User: What chemical problem does this site on the competence protein ComK, from Mammaliicoccus, pose for a binder?

Expert: It mixes hydrophobic side chains with lysines, arginine and histidines, across helices and a strand edge. A binder has to cover the greasy parts while repaying any polar group it takes away from water. All structures and binding effects here are computed predictions, not experimental measurements.

User: The target sequence is: MTFFKRSENPIYKYQIEYIQHPIQYTNLSVKTLIDDALKIEGANMRTREQYAKYILKVHKLIPLMIYATQDFVLFPTTSKSHFDYMLINAKQIQHIEPLSYHTEIKFKNNNTINIDQDYHLISKKFGESLRLIHYQKYHLRI

The starting design, a 64-residue minibinder, is: MRDLRVEEYENITLEEVKKLSGGKEPAYKNDDELIFVFRSKKYNKLAVIFYDLKTKKAEIFIED

Call the best design so far the parent. Binder F61, on the fifth strand, packs against the target's L130, R131 and H134. How is binding affected by F61K?

Expert: Negatively, in the prediction, so the parent stays. The variant has no reliable bound pose. Lysine probably covers this helix less well than a ring, and it brings positive charge toward the target's R131.

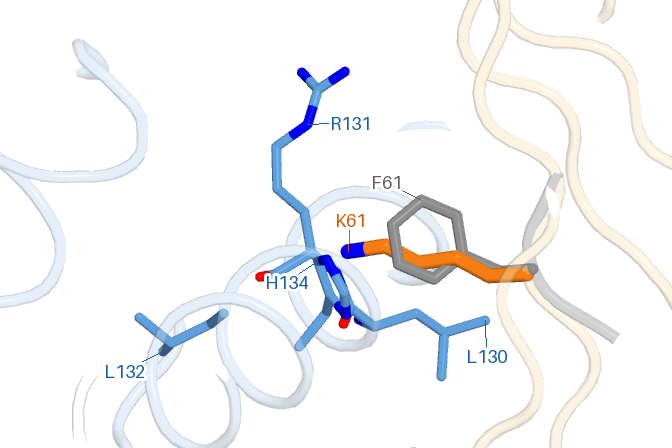
F61K laid onto the parent's pose by target L130, R131 and H134, with the old side chain gray, the new one orange and target residues blue. Each close-up shows one of several predicted models, with close polar atoms joined by dashes; the discussion ignores those that don't recur across predictions.

User: Binder E63, in the last loop, forms a salt bridge with the target's K108. Is binding enhanced by E63N?

Expert: Yes, it is predicted to be enhanced, and this variant becomes the parent. N63 hydrogen bonds to the target backbone at A90, K91 and I93 and packs against K91, F126 and L130, while the backbone of binder D64 bonds to K108. A short amide can donate hydrogen bonds to backbone carbonyls, which a carboxylate cannot, and that likely outweighs the lost salt bridge.

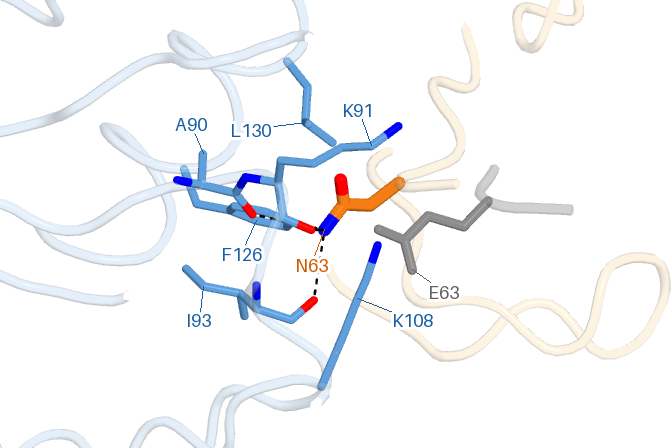
E63N with target A90, K91, I93, K108, F126 and L130.

User: Binder R2, in the opening loop, only grazes the target's K137. Is R2L predicted to be the better binder?

Expert: No, it is predicted to be comparable, and the parent stays. Leucine does pack against K137, but a small contact at a chain end seems to be worth little.

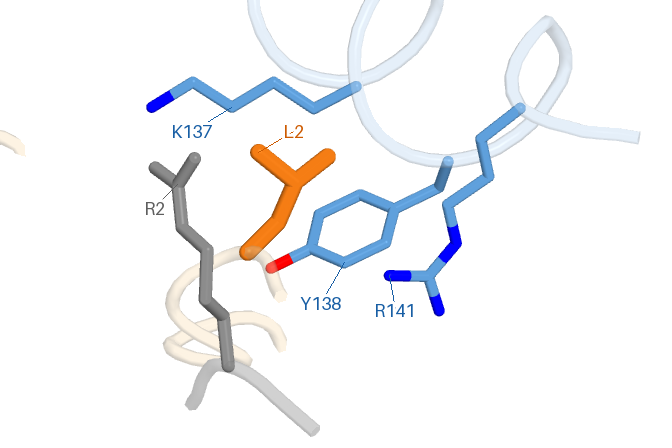
R2L with target K137, Y138 and R141.

User: Binder N63 bonds to the target backbone at A90, K91 and I93. Will N63R let the binder engage more strongly?

Expert: No, less strongly in the model, so N63 stays. Arginine still bonds to A90 and I93, but loses K91 and the packing on L130, and puts its charge near the target's K108. Binder R39 also loses its bond to the backbone of target Q94. The extra length and the repulsion probably both hurt.

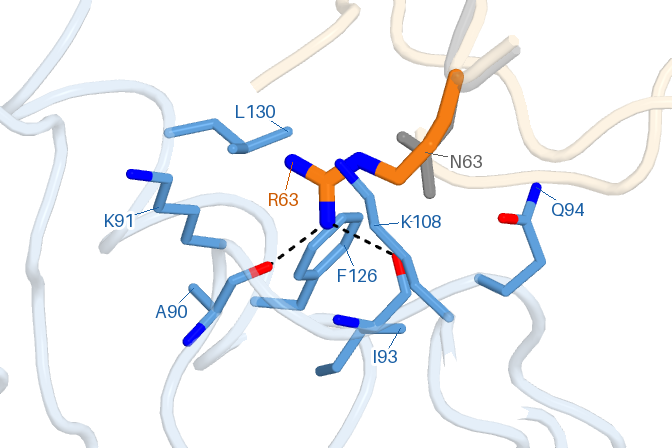
N63R with target A90, K91, I93 and K108, the parent laid onto the new pose.

User: Back at binder R2, with its light touch on target K137, does R2Y improve recognition?

Expert: No, predicted recognition is unaffected, and R2 stays. Tyrosine merely brushes the target's D71 and K91. Charged, aliphatic and aromatic side chains fare alike here, suggesting that this one contributes little.

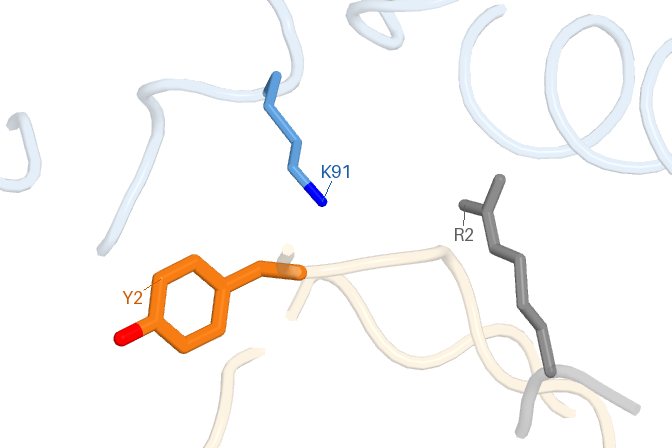
R2Y with target K91, the parent laid onto the new pose.

User: Binder L46, on the fourth strand, packs against target I93, Q94 and F126, and N63 holds the nearby target backbone. What does L46Y/N63Q do to binding?

Expert: It weakens predicted binding, so neither change is kept. Y46 packs on the target's Q94, H95 and F126 and bonds to the backbone of I96. Q63 keeps the backbone bonds but stops packing on K91 and L130, and binder R39 loses its bond to Q94. The larger residues may fit less snugly, though their effects cannot be separated.

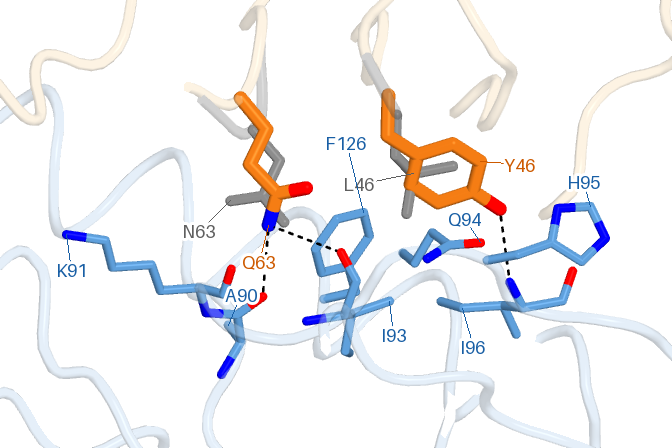
L46Y/N63Q with target A90, K91, I93, Q94, H95, I96 and F126.

User: The target's K91 and K108 lie close to binder N63 and its backbone bonds. Does N63D enhance binding?

Expert: No, predicted binding is diminished, and the parent stays. Aspartate forms salt bridges with both lysines but gives up the bonds to the target backbone and the packing on F126 and L130. It is nearly asparagine's shape, so the comparison suggests that donating hydrogen bonds matters more here than matching charge.

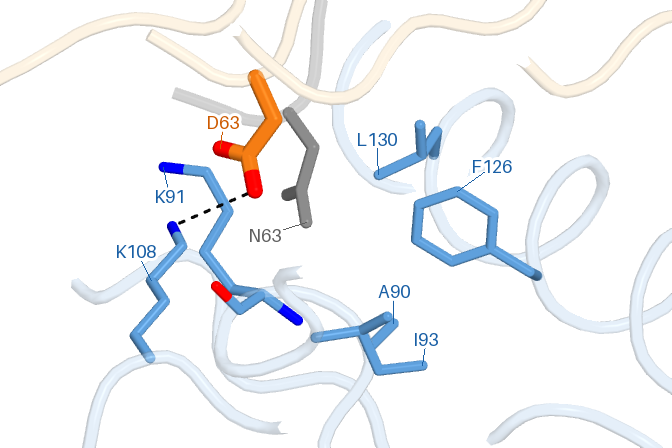
N63D with target A90, K91, I93, K108, F126 and L130.

User: Binder R5, on the first strand, has only a glancing contact with target H134. Is R5S predicted to bind better?

Expert: No, about the same, so R5 stays. Serine makes no lasting contact with the target, and the arginine apparently had little to lose.

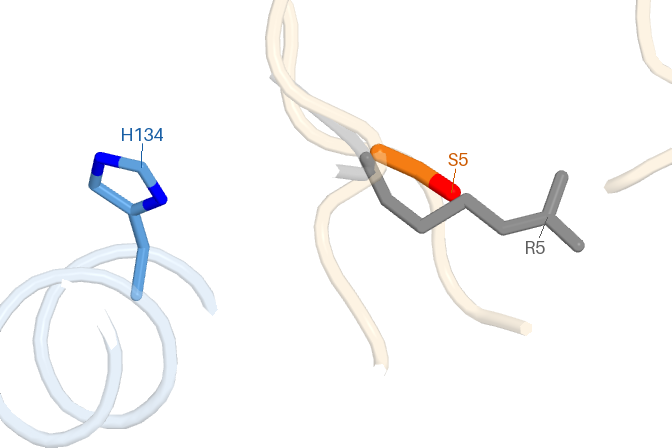
R5S with target H134.

User: Binder A27, on the second strand, packs against target Y119, and its backbone hydrogen bonds to H120. Will A27P engage the target more strongly?

Expert: No, it is expected to engage less strongly, and A27 stays. Proline packs on the target's Y119, H120 and S123, but the bond to H120 disappears, as does binder R39's bond to Q94. Proline has no backbone NH and restricts a strand's shape, either of which could explain the cost.

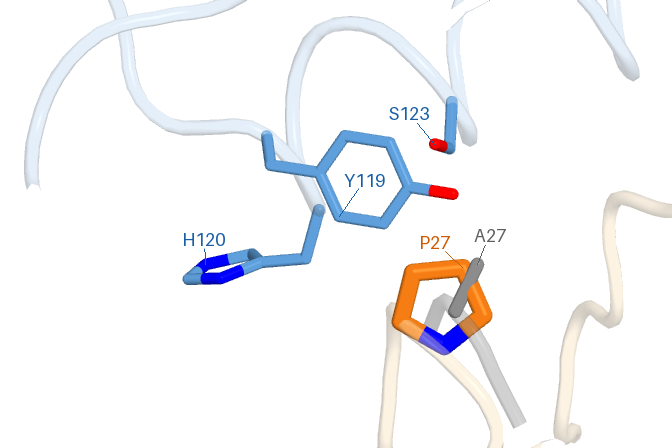
A27P with target Y119, H120 and S123.

User: Binder K45, on the fourth strand, has no persistent contact with the target. Does K45A confer improved recognition?

Expert: Yes, predicted recognition improves, making this the new parent. Alanine makes no steady contact either. Elsewhere, binder D3 gains packing and a salt bridge with target K137, binder R39 packs on target H95, and binder D64 loses its bond to K108. Removing a positive charge may help against this basic surface, but contacts at position 45 don't explain the gain.

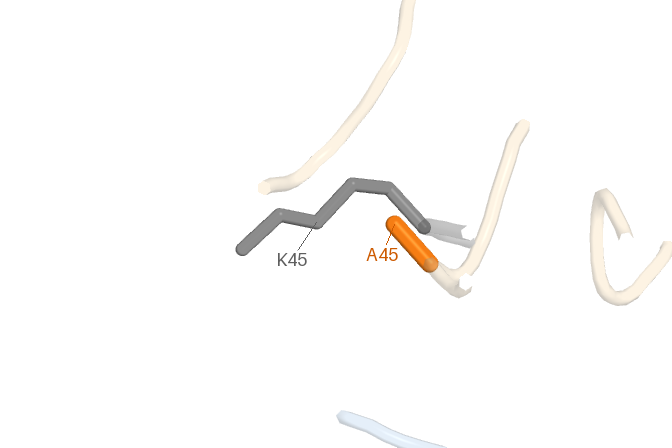
K45A, with no target residue close enough to be drawn.

User: Binder V6, on the first strand, packs against target H134, and L46 now lies against target I93, Q94, H95, I96 and F126. How does V6I/L46R affect binding?

Expert: Very negatively, in the prediction, and the parent stays. No dependable pose emerges. Forcing a charged arginine into leucine's partly hydrophobic site is the likelier cause, but V6I could contribute.

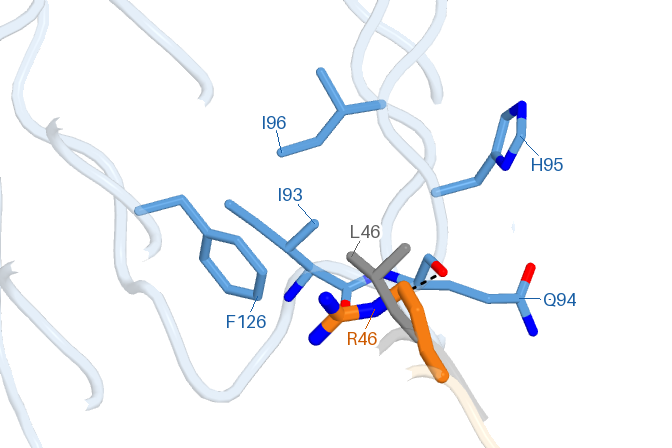
L46R with target I93, Q94, H95, I96 and F126.

User: Binder F61 still rests on target L130, R131 and H134. Is binding enhanced by F61Y?

Expert: No, it is essentially unaltered in the model, so F61 stays. Tyrosine packs against the same residues. Taken with the lysine result, this suggests that the ring does the work and the hydroxyl adds little.

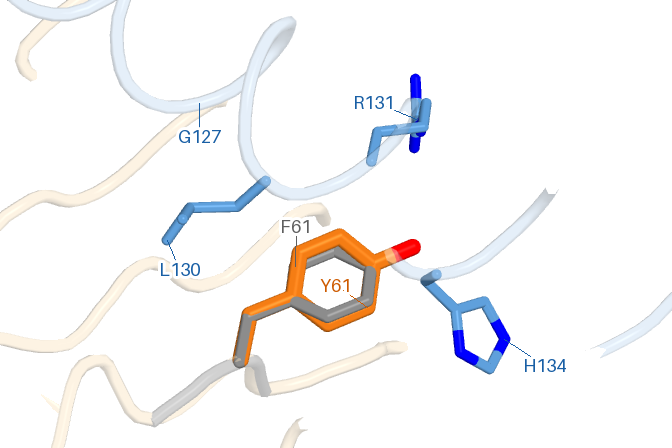
F61Y with target G127, L130, R131 and H134.

User: Binder P26, in a loop, makes no steady target contact. N63 keeps its bonds and packing, and its own backbone now bonds to target K108. Is P26Q/N63Q the better binder?

Expert: No, it is predicted to be worse, and neither change is kept. Q26 just brushes target H120. Q63 bonds to the target backbone at A90 and K91 but loses I93, K108, F126 and L130. A new salt bridge from binder K24 to target E97 does not rescue it. Both variants carrying N63Q fall behind, hinting that glutamine is too long, though it never appears alone.

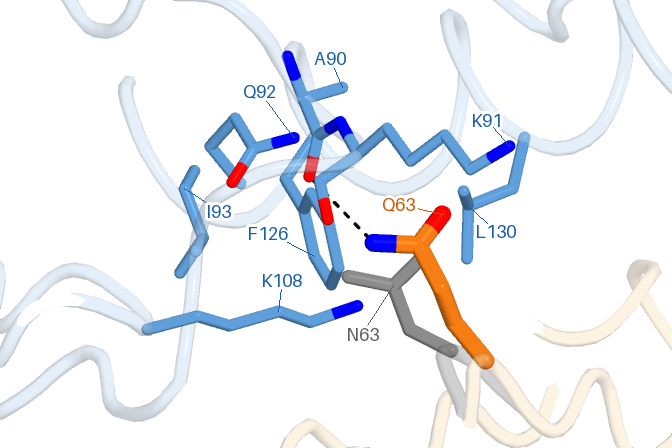
N63Q with target A90, K91, I93, K108, F126 and L130.

User: Binder R39, on the third strand, bonds to the backbone of target Q94 and packs on H95. Will R39T let the binder engage more strongly?

Expert: No, about as strongly in the model, and R39 stays. Threonine loses the bond and hardly reaches H95. That bond therefore looks dispensable, and its loss is unlikely to explain the earlier setbacks by itself.

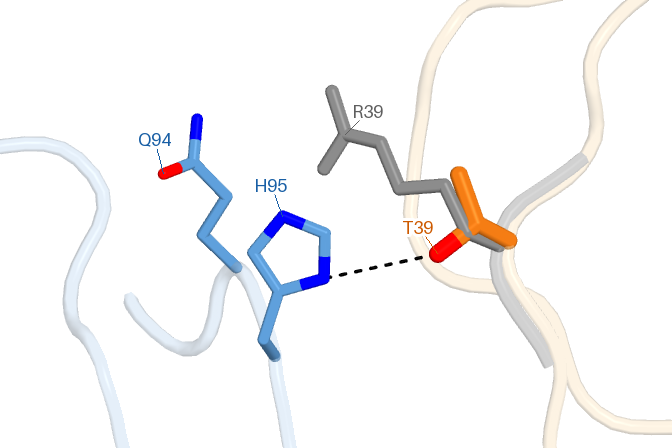
R39T with target Q94 and H95.

User: Binder M1, at the chain's tip, now only grazes target T69, and I35, on the third strand, packs on target K124. Does M1N/I35L improve recognition?

Expert: Yes, predicted recognition improves, and both changes pass into the new parent. N1 lightly touches target K91, and L35 brushes S123, K124 and G127. The backbone of binder R2 gains a bond to K91, but binder D3 comes near the like-charged target D71, and some packing on K137, F126 and G127 is lost. These contacts don't clearly explain the gain, and neither change can be credited alone.

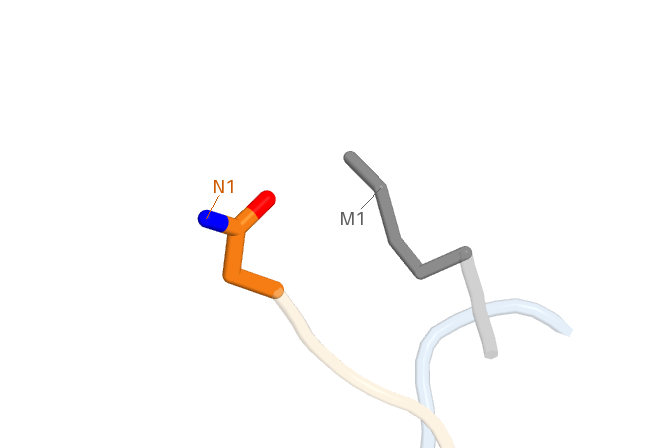
M1N, the parent laid onto the new pose, with no target residue close enough to be drawn.

User: On that third strand, binder L35 skims target S123, K124 and G127, and V37 skims Y119 and S123. How is binding affected by L35P/V37I?

Expert: The predicted effect is strongly negative, so the parent stays. P35 has no stable target contact, I37 packs on target S123, and binder A27 loses its packing on Y119. Proline probably disrupts the sheet's hydrogen bonding and shifts the binding face, although V37I is not tested separately.

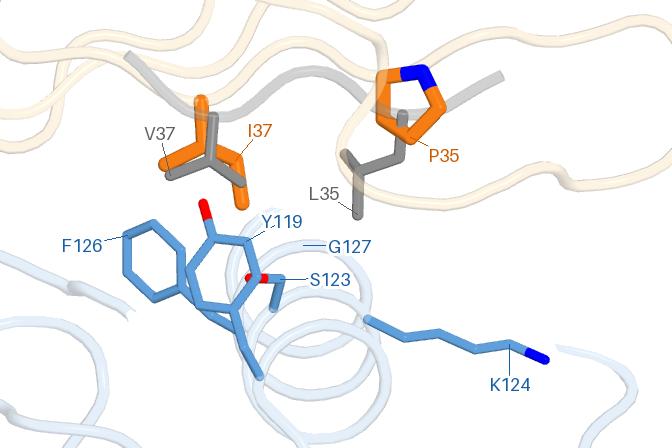
L35P/V37I with target Y119, S123, K124, F126 and G127.

User: Binder R39 bonds to the backbone of target Q94, and F61 covers target L130, R131 and H134. Does R39K/F61Y enhance binding?

Expert: No, predicted binding is essentially unchanged, and the parent stays. K39 makes no sustained target contact, while Y61 keeps the ring's packing. This agrees with the single changes at both positions.

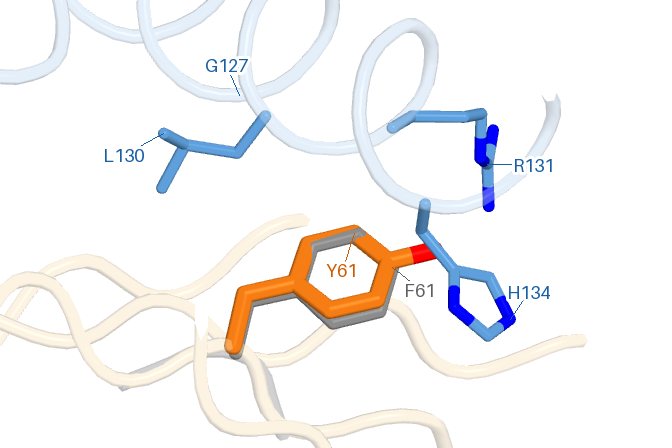
F61Y with target G127, L130, R131 and H134.

User: Binder D3, in the opening loop, forms a salt bridge with target K137 but sits near the acidic target D71. Is D3K predicted to be the better binder?

Expert: No, it comes out comparable, so D3 stays. Lysine bonds to the backbone of target T69, and binder V37 regains packing on target F126. Reversing the charge removes both an attraction and a repulsion, which may roughly cancel.

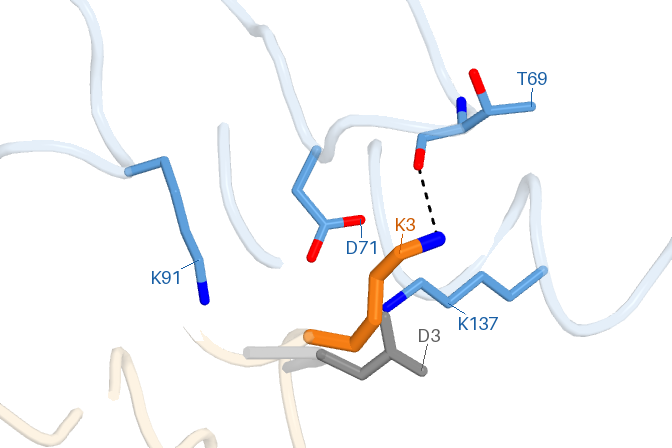
D3K with target T69, D71, K91 and K137.

User: Which design is best overall?

Expert: The one carrying M1N/I35L/K45A/E63N. It has a confidently modelled interface and is predicted to bind far better than the start.

Its sequence is: NRDLRVEEYENITLEEVKKLSGGKEPAYKNDDELLFVFRSKKYNALAVIFYDLKTKKAEIFIND

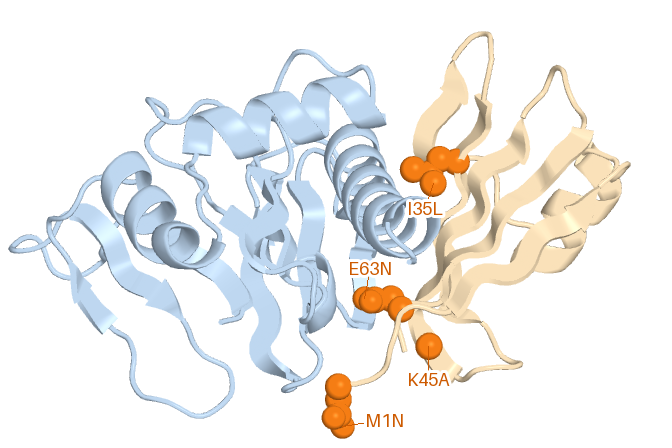
The final complex, with the target pale blue, the binder pale orange and side chains that differ from the start as orange spheres.

User: What does this target want from a binder?

Expert: The predictions favor a hydrophobic sheet face laid over the target helix bearing F126, G127, L130, R131 and H134. Binder L46, V48, F50 and F61 supply it, with L4 and V6 alongside and E33 pairing with target R131. Position 61 does well with an aromatic ring, and position 46 with leucine, although its replacements appear only in pairs.

At binder position 63, they favor asparagine, a short, neutral donor to the target backbone at A90, K91 and I93, over either charge. Position 27 does better with alanine, whose backbone bonds to target H120. Alanine at 45 and the N1/L35 pair are also favored, for less clear reasons, while positions 2, 3, 5 and 39 tolerate the changes tried.

The predictions argue against positive charge in the hydrophobic face, proline in the contacting strands, and trading the backbone hydrogen bonds at position 63 for salt bridges.